Computed Recognition of a Bacterial DUF7669 Domain by an Antibody Fv

The target is a DUF7669 domain-containing protein from Bacteria, and the binder is an antibody Fv with a heavy chain (HC) and a light chain (LC). In this account, structures and binding effects alike are computed inferences, not measurements. Residues are numbered sequentially along each chain shown.

Target sequence: MGAKEEVLAAAKIVIKSRGINEFAVGEVIQYMQKNKTKYKEPTIRSQIVSRCCVNSPKHHDDQYKYFKRIRKNTYKILEF

Starting binder sequence: VH: EVQLVESGGGLVQPGGSLRLSCAASGFTISSSSMSWVRQAPGKGLEWVSVIDILGDTYYADSVKGRFTISRHNSKNTLYLQMNSLRAEDTAVYYCARRHVYAYVWGQGTTVTVSS VL: DIVMTQSPSFLSASVGDRVTITCRASQGIDSYDLAWYQQKPGKAPKLLIYAASSLQSGVPSRFSGSGSGTEFTLTISSLQPEDFATYYCQQHGLFLRLTFGQGTKLEIK

The two are predicted to dock like this:
Amino acid sequence: MGAKEEVLAAAKIVIKSRGINEFAVGEVIQYMQKNKTKYKEPTIRSQIVSRCCVNSPKHHDDQYKYFKRIRKNTYKILEF
Amino acid sequence: EVQLVESGGGLVQPGGSLRLSCAASGFTISSSSMSWVRQAPGKGLEWVSVIDILGDTYYADSVKGRFTISRHNSKNTLYLQMNSLRAEDTAVYYCARRHVYAYVWGQGTTVTVSS
Amino acid sequence: DIVMTQSPSFLSASVGDRVTITCRASQGIDSYDLAWYQQKPGKAPKLLIYAASSLQSGVPSRFSGSGSGTEFTLTISSLQPEDFATYYCQQHGLFLRLTFGQGTKLEIK
């Protein structure tokens, strides 16, 4: 399971716990760290805010459409 | 161009089995959530099942334990295995691709469950 | 589960009329998850509006959507002959558990 897949799986768990399709970056990082992920925090953060975020300010050639930033430090899962 | 083509519908007796196929083109099936939705004659739309991009599956209560959604990534094809069929399962079955906010639909395949 | 209720279930109207169809959710839903579809007999549903108010590419501008929370509307500003169809609202839950309204059949007067 690559970084983007592990991040998406963790985000699904976070939103299930909240009961609403919204999460903060820190919640996903905290979940993955508690579950002993091999990925470091900057890598996890980059997946959420940039590489897998449709409205990221930076363009990526391999961008995935998993997340959208809906307000400051708040993201929604678009693709499950 | 994204296309979804359902097949495998037909006439089957109650208690019988049928496997529906949905051939996808224009996208990689494993990169999208894929759903089955059915419509009984003269009735509205009813969700049946979904397989998400992580491979997790979910079912409507009316079909849970009888139907199995699956996909074959190298064939780019979605399946619905329907067992223990009932008269109430008679419907047009659509496969649907979720893309971001909305769904793209196939044209449907008809399943008739009748003695 | 969230129940989606459309009103009216049946509507008779004339070409040129302004038509409004309402969809009510049993509890608040995310507007990004709300869509409207048109279906003609023997055809698959066709997407009209996504994210409550965004017009799908290729859909005429006489179609519009609005609403948030528990109440959403689809409006056809000037009904055309090709608009006589059944209309569905649709939302999805956290894990794409889809819920459809019961449909609104729009017929020629």

The site combines a helical face (Glu5, Leu8, Ala9, Lys12, Ile15, Lys16), a loop (Gly19 to Glu22), strand residues including Lys68 and Lys76, and the chain end, Leu78 to Phe80. It is greasy in places, with several lysines around it. In the starting model, HC Asp52 and Asp56 paired with target Lys12, while HC Ile53 and Leu54 covered the helix and chain end. LC Asp30 and Asp33 paired with target Lys76, and LC Leu94, Phe95 and Leu96 filled in around the loop, the helix and Phe80. This design was the first reference.

The first step put arginine in place of HC Asp52, tyrosine in place of LC Asp30 and serine in place of LC Phe95. The old residues had bridged target Lys12, bridged Lys76, and packed against Lys12, Lys16 and Phe80, respectively. The combination was predicted to destabilize the complex severely. The model gave no trustworthy placement for the new side chains, but arginine near Lys12 would probably replace attraction with repulsion.

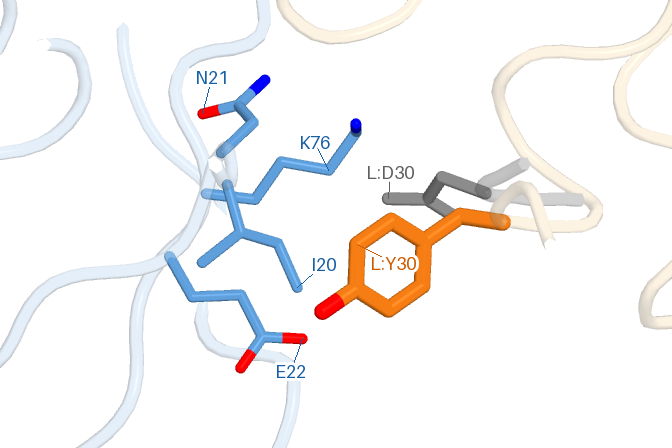
LC tyrosine in place of Asp30 (new side chain orange, old one gray), laid onto the earlier pose near target Ile20, Asn21, Glu22 and Lys76 (blue). These views use one predicted model apiece and draw its polar contacts as dashes; the text follows the consensus of the predictions, so the two can differ.

The second step combined threonine for HC Ser33, phenylalanine for HC Leu54 and proline for LC Asp33. Ser33 had only grazed target Phe80, Leu54 had packed on Glu5, Leu8, Ala9 and Lys12, and Asp33 had bridged Lys76. The variant scored far below the reference in the prediction. Its contacts could not be read reliably. Proline carries no charge to pair with Lys76, which may have contributed.

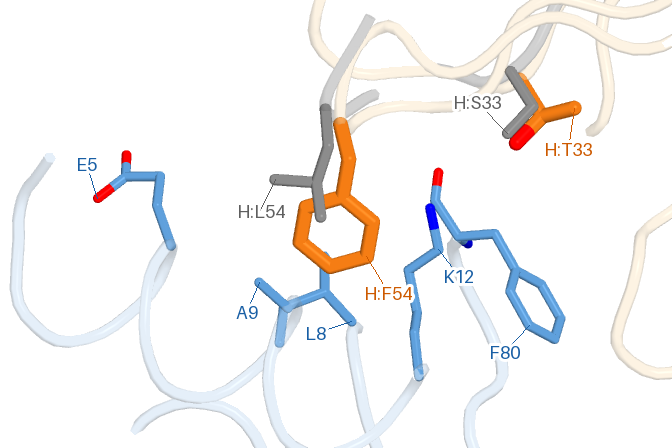
HC phenylalanine in place of Leu54 and threonine in place of Ser33, laid onto the earlier pose near target Glu5, Leu8, Ala9, Lys12 and Phe80.

Next came glutamate in place of HC Asp52, with asparagine in place of both LC Tyr32 and LC Asp33. Asp52 and Asp33 had made salt bridges to target Lys12 and Lys76, and Tyr32 had packed on Lys76. By the model, this version was much less likely to bind. With no dependable pose, the likeliest clue is the loss of negative charge at LC 33; glutamate at HC 52 kept its charge but is longer.

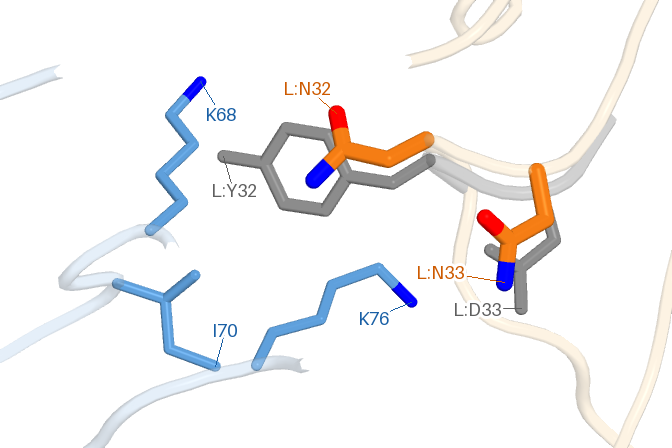
LC asparagine in place of Tyr32 and of Asp33, laid onto the earlier pose near target Lys68, Ile70 and Lys76.

The fourth step placed isoleucine at HC Asp56 and tyrosine at both LC Leu94 and LC Phe95. Asp56 had bridged target Lys12, Leu94 had nestled against Ile15, Gly19, Ile20 and Asn21, and Phe95 had covered Lys12, Lys16 and Phe80. A large predicted loss followed, again without a reliable interface to inspect. Isoleucine cannot pair with a lysine, and tyrosine may have been too bulky for position 94, but the edits were not separated.

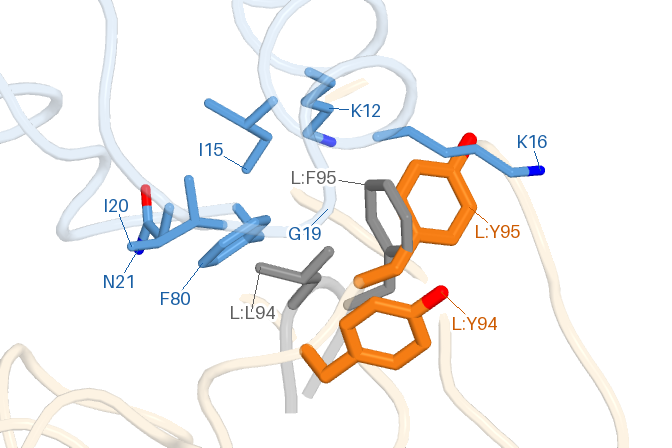
LC tyrosine in place of Leu94 and of Phe95, near target Lys12, Ile15, Lys16, Gly19, Ile20, Asn21 and Phe80.

The fifth step changed only the heavy chain: aspartate for Ser31, phenylalanine for Asp52 and glutamate for Asp56. Ser31 had merely brushed target Glu79, while both aspartates had bridged Lys12. The result came out far behind in the prediction, and the modelled contacts were too uncertain to use. Aspartate at 31 would probably have added repulsion near Glu79.

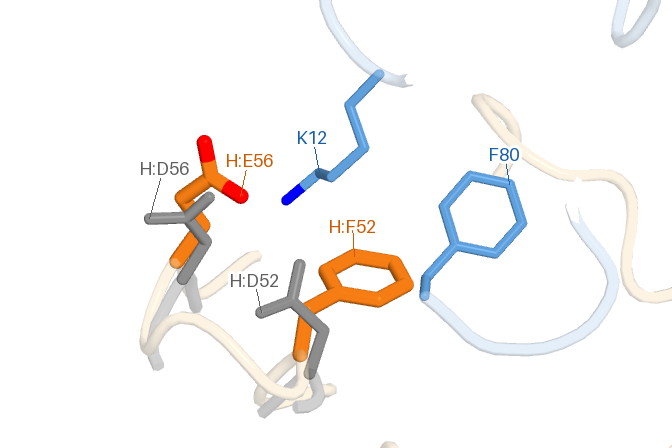
HC phenylalanine in place of Asp52 and glutamate in place of Asp56, laid onto the earlier pose near target Lys12 and Phe80.

In the sixth step, phenylalanine replaced HC Ile53, tyrosine replaced HC Leu54 and glutamine replaced LC Leu94. Ile53 had packed on target Leu8, Tyr66, Glu79 and Phe80 and shared a backbone hydrogen bond with Phe80; the two leucines had covered the helix and the Gly19 loop. The model predicted a severe loss and no settled pose. Larger rings at 53 and 54 may have crowded the helix, while glutamine gave up greasy character at 94.

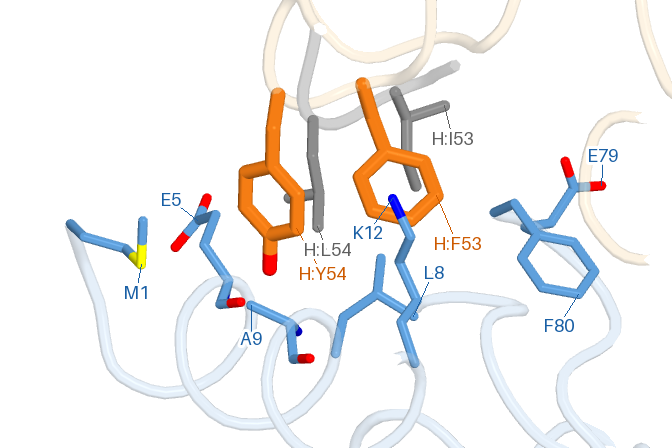
HC tyrosine in place of Leu54 and phenylalanine in place of Ile53, laid onto the earlier pose near target Met1, Glu5, Leu8, Ala9, Lys12, Glu79 and Phe80.

The seventh step stayed in the heavy chain, with glycine for Asp52, isoleucine for Leu54 and leucine for Val100. Asp52 had bridged target Lys12, Leu54 had covered four helix residues, and Val100 had packed on Lys65 while its backbone bonded to Glu79. This set was predicted to stabilize the complex, and all three edits were carried forward. Glycine now made only faint contact and isoleucine kept only Ala9, but Leu100 reached Lys65, Leu78 and Glu79. The larger greasy side chain at 100 plausibly helped, and HC Asp56 still bridged Lys12.

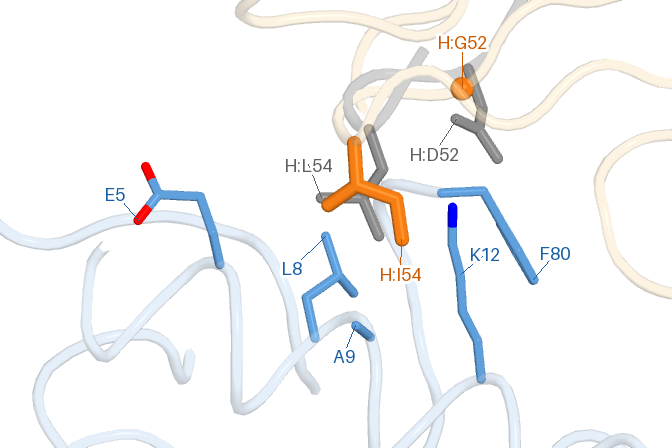
HC isoleucine in place of Leu54 and glycine in place of Asp52, near target Glu5, Leu8, Ala9, Lys12 and Phe80.

Against this new reference, the eighth step returned leucine to HC 54, put tyrosine in place of HC His99 and put tyrosine in place of LC Phe95. Ile54 had touched target Ala9, His99 had hydrogen-bonded to Glu79, and Phe95 had packed on Lys12, Lys16 and Phe80. A large predicted loss resulted. The pose was unreliable, so the contacts do not explain it.

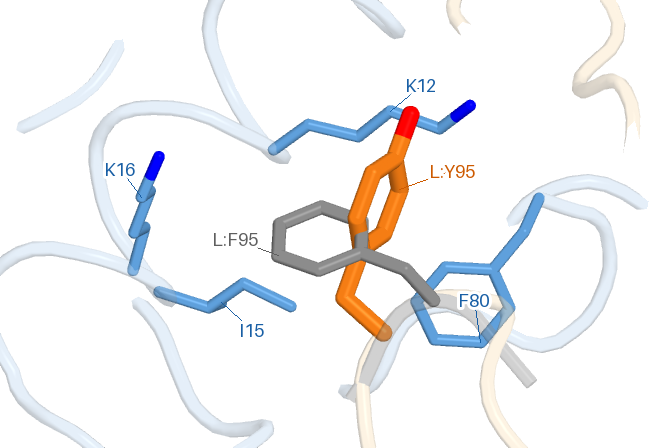
LC tyrosine in place of Phe95, laid onto the earlier pose near target Lys12, Ile15, Lys16 and Phe80.

The ninth step kept two of those edits, leucine for HC Ile54 and tyrosine for LC Phe95, but paired them with asparagine for LC His92, a residue with no steady target contact. It scored below the reference, a plain predicted loss. Leu54 regained Glu5 and Leu8 beside Ala9, yet Tyr95 no longer reached Phe80, and LC Asp30 lay near the like-charged Glu22. Those last two changes may have outweighed the gain.

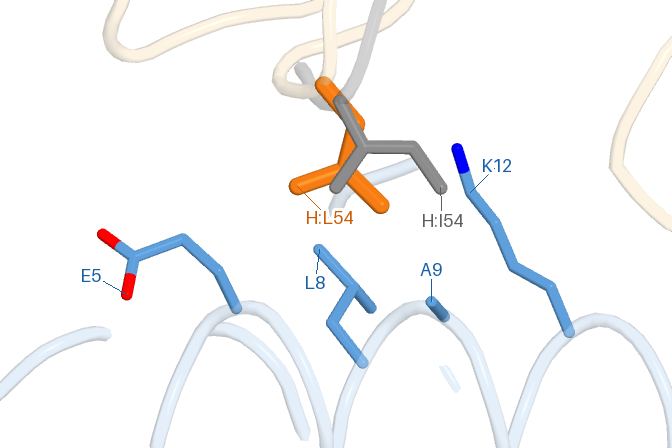
HC leucine in place of Ile54, near target Glu5, Leu8, Ala9 and Lys12.

Step ten tried arginine for HC Ile54, proline for LC Asp30 and threonine for LC Tyr32. The old residues had touched target Ala9, bridged Lys76 and packed on Lys76. The model rated this far less likely to bind, with no firm pose. Arginine near Lys12 and the loss of the charge facing Lys76 both look unfavorable on electrostatic grounds.

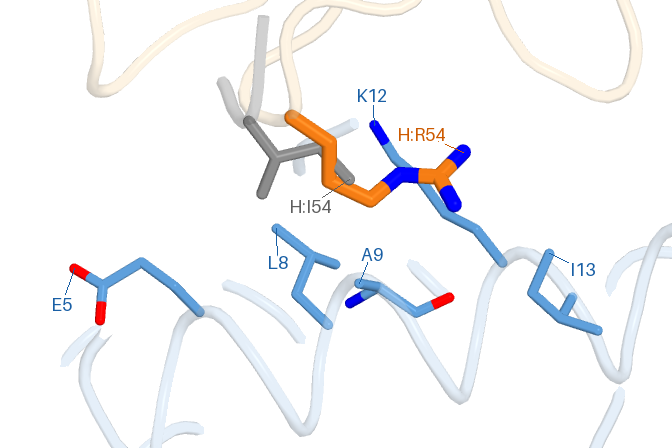
HC arginine in place of Ile54, laid onto the earlier pose near target Glu5, Leu8, Ala9, Lys12 and Ile13.

Step eleven placed leucine at HC Ile53 and HC Tyr101, and tyrosine at LC Leu94. Ile53 had its contacts with target Leu8, Tyr66, Glu79 and Phe80, Tyr101 packed on Leu78, and Leu94 held the Gly19 loop. The outcome was a plain predicted loss. Leu53 preserved every listed contact, but Leu101 only skimmed Leu78 and Tyr94 only skimmed Gly19. Poorer packing at those two positions is the likelier cause, despite new contacts from LC Tyr32 and Gly93.

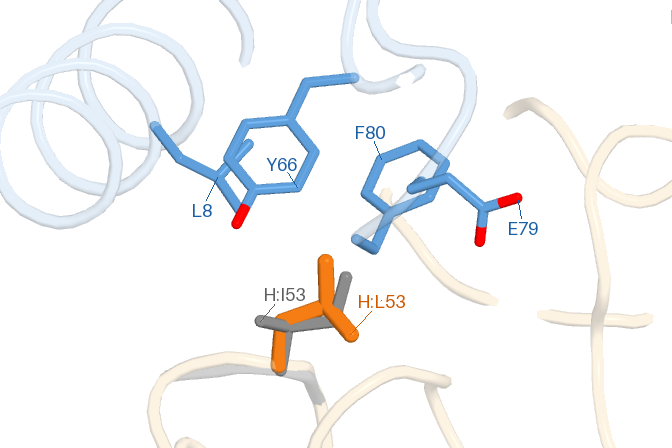
HC leucine in place of Ile53, near target Leu8, Tyr66, Glu79 and Phe80.

Step twelve was confined to the light chain: asparagine for His92, tyrosine for Phe95 and phenylalanine for Leu96. His92 had no steady contact, Phe95 packed on target Lys12, Lys16 and Phe80, and Leu96 packed on Phe80. This came out ahead in the prediction, and the three edits joined the reference. The Tyr95 side chain hydrogen-bonded to the backbone of Lys12 while packing on Lys12, Ile15 and Phe80, and Phe96 moved to Lys16. Tyrosine's mix of aromatic surface and polar hydroxyl probably suited this spot, although the same residue had appeared in losing sets, so its neighbors seem to matter.

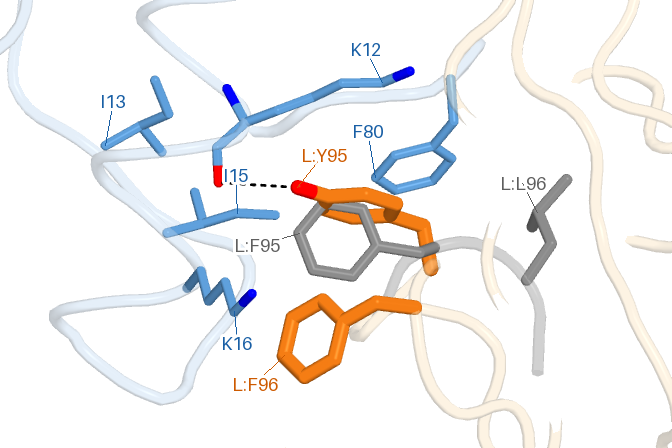
LC tyrosine in place of Phe95 and phenylalanine in place of Leu96, near target Lys12, Ile13, Ile15, Lys16 and Phe80.

Step thirteen put tryptophan in place of HC Leu100, phenylalanine in place of LC Ile29 and isoleucine in place of LC Tyr95. Leu100 packed on target Lys65 and Leu78 with a backbone bond to Glu79, Ile29 grazed Ile20, and Tyr95 had its new Lys12 bond. The prediction showed a plain loss. Trp100 added Val54 but lost the Glu79 bond, and Ile95 held only Phe80. Isoleucine's nonpolar side chain cannot replace tyrosine's hydrogen bond, a likely part of the cost.

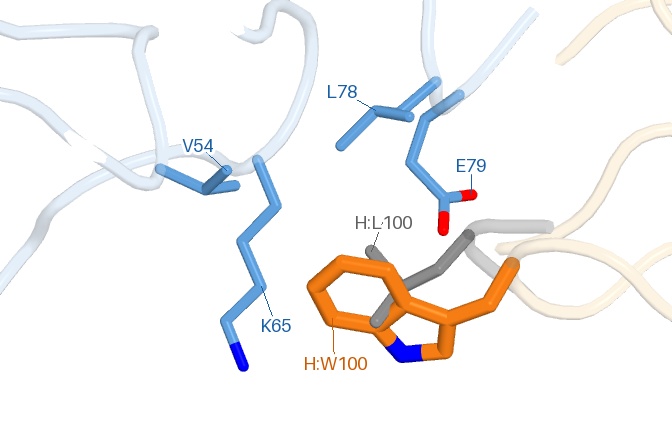
HC tryptophan in place of Leu100, near target Val54, Lys65, Leu78 and Glu79.

Step fourteen combined glycine for HC Arg98, arginine for LC Gly28 and methionine for LC Tyr32. Arg98 had bonded to the backbone of target Leu78 and packed on Phe80, Gly28 had barely met Ile20, and Tyr32 had packed on Lys68, Ile70 and Lys76. The complex was predicted to be strongly destabilized, with no usable pose. Glycine has no side chain to supply Arg98's contacts, a probable contributor.

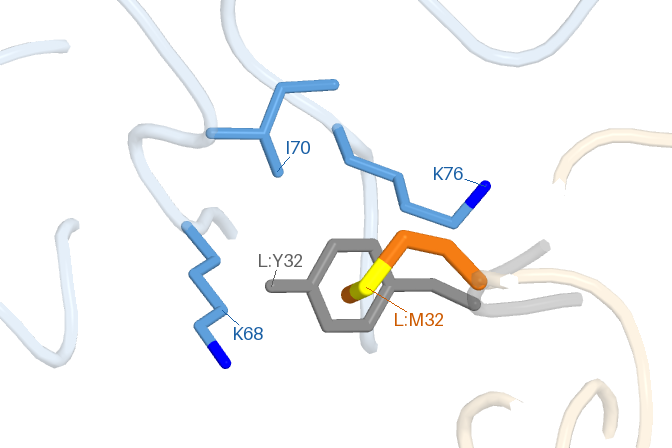
LC methionine in place of Tyr32, near target Lys68, Ile70 and Lys76.

Step fifteen returned leucine to HC 54 in place of isoleucine, and placed glycine at LC Tyr32 and tyrosine at LC Phe96. Ile54 had touched target Glu5 and Ala9, Tyr32 had packed on Lys68, Ile70 and Lys76, and Phe96 had packed on Lys16. The set earned a predicted gain and became the reference. Leu54 added Leu8, Tyr96 stayed on Lys16, and Gly32 kept only a trace of Lys76. Better greasy cover of the helix by Leu54 may have offset the contacts lost at LC 32 and by HC Ile53.

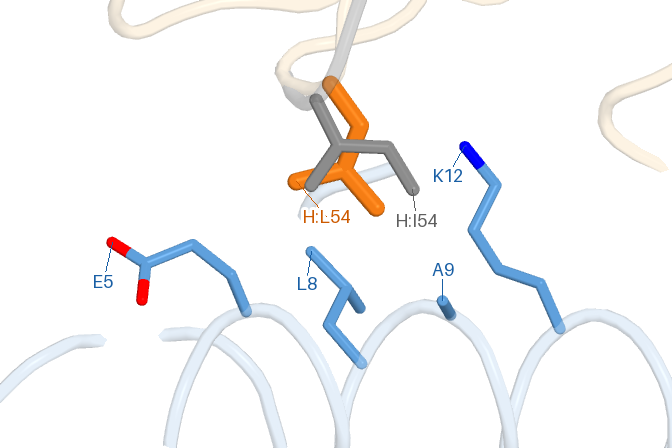
HC leucine in place of Ile54, near target Glu5, Leu8, Ala9 and Lys12.

Step sixteen restored tyrosine at LC Gly32 and put leucine at LC Tyr95 and LC Tyr96. Gly32 had hardly met target Lys76, Tyr95 bonded to the backbone of Lys12, and Tyr96 packed on Lys16. The model placed this far below the reference. Leu95 still packed widely, on Lys12, Ile15, Lys16 and Phe80, and Leu96 shifted to Phe80, but the Tyr95 hydrogen bond was gone. So was the one from LC Gln27 to Gly19. Lost polar contacts probably mattered more than retained greasy ones.

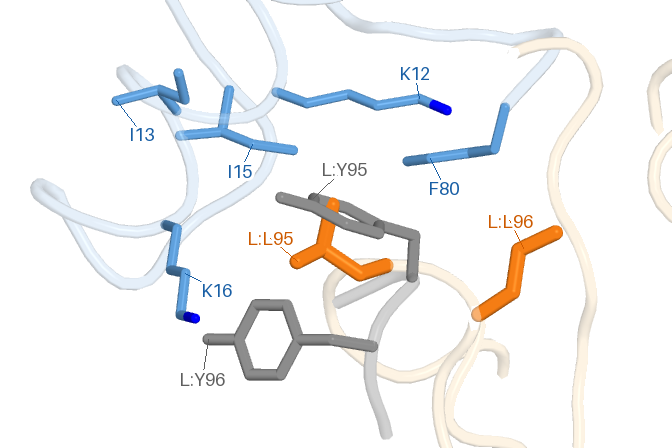
LC leucine in place of Tyr95 and of Tyr96, near target Lys12, Ile13, Ile15, Lys16 and Phe80.

Step seventeen tested phenylalanine for HC His99, threonine for LC Asp30 and asparagine for LC Tyr95. His99 had skimmed target Glu79, Asp30 had bridged Lys76 despite lying close to Glu22, and Tyr95 had kept its Lys12 and Phe80 contacts. A large predicted loss followed, and no reliable contacts emerged. Threonine cannot form Asp30's salt bridge, which probably contributed.

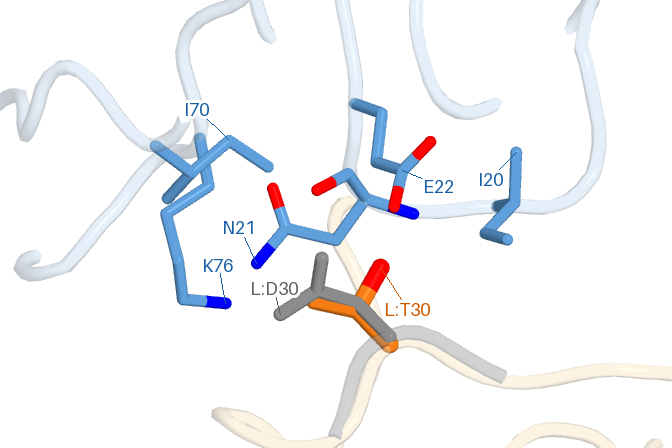
LC threonine in place of Asp30, laid onto the earlier pose near target Ile20, Asn21, Glu22, Ile70 and Lys76.

The reference from step fifteen therefore remained the overall best, predicted to be far better than the start. It differs by HC Gly52 and Leu100 and by LC Gly32, Asn92, Tyr95 and Tyr96; HC 54 is leucine, as at the outset.

Final binder sequence: VH: EVQLVESGGGLVQPGGSLRLSCAASGFTISSSSMSWVRQAPGKGLEWVSVIGILGDTYYADSVKGRFTISRHNSKNTLYLQMNSLRAEDTAVYYCARRHLYAYVWGQGTTVTVSS VL: DIVMTQSPSFLSASVGDRVTITCRASQGIDSGDLAWYQQKPGKAPKLLIYAASSLQSGVPSRFSGSGSGTEFTLTISSLQPEDFATYYCQQNGLYYRLTFGQGTKLEIK

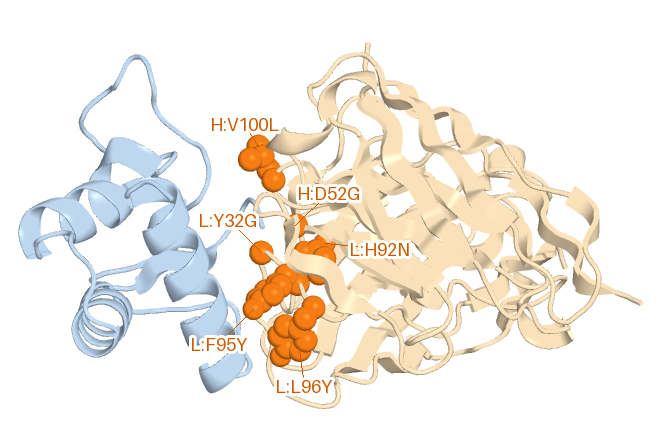
The whole final complex, with the target pale blue, the binder pale orange, and side chains that differ from the start as orange spheres.

For this target, the predictions favor a greasy, medium-sized side chain at HC 53 and 54, where isoleucine and leucine cover the helix and the chain end. Aromatic residues or arginine there appeared only in sets with large losses. Leucine at HC 100 suits the patch around Lys65 and Leu78, while Arg98 and Tyr101 are best kept. Negative charge is favored at HC 56, facing Lys12, and at LC 30 and 33, facing Lys76; every set that removed it fared far worse, as did the one lengthening Asp56 to glutamate. HC 52 tolerated glycine, so a second acid near Lys12 seems unnecessary.

On the light chain, leucine is favored at 94 by the Gly19 loop, and tyrosine at 95, where aromatic packing and a hydrogen bond to Lys12 come together. An aromatic residue at 96 beside Lys16 appeared in both gains involving that position. LC 32 accepted glycine, so bulk there is not essential. What to avoid is added positive charge near Lys12, lost acids near Lys76, and purely greasy substitutes for Tyr95. These lessons remain tentative: edits always came in groups, and tyrosine at 95 and leucine at 54 each featured in both gains and losses, so a side chain is best judged with its neighbors.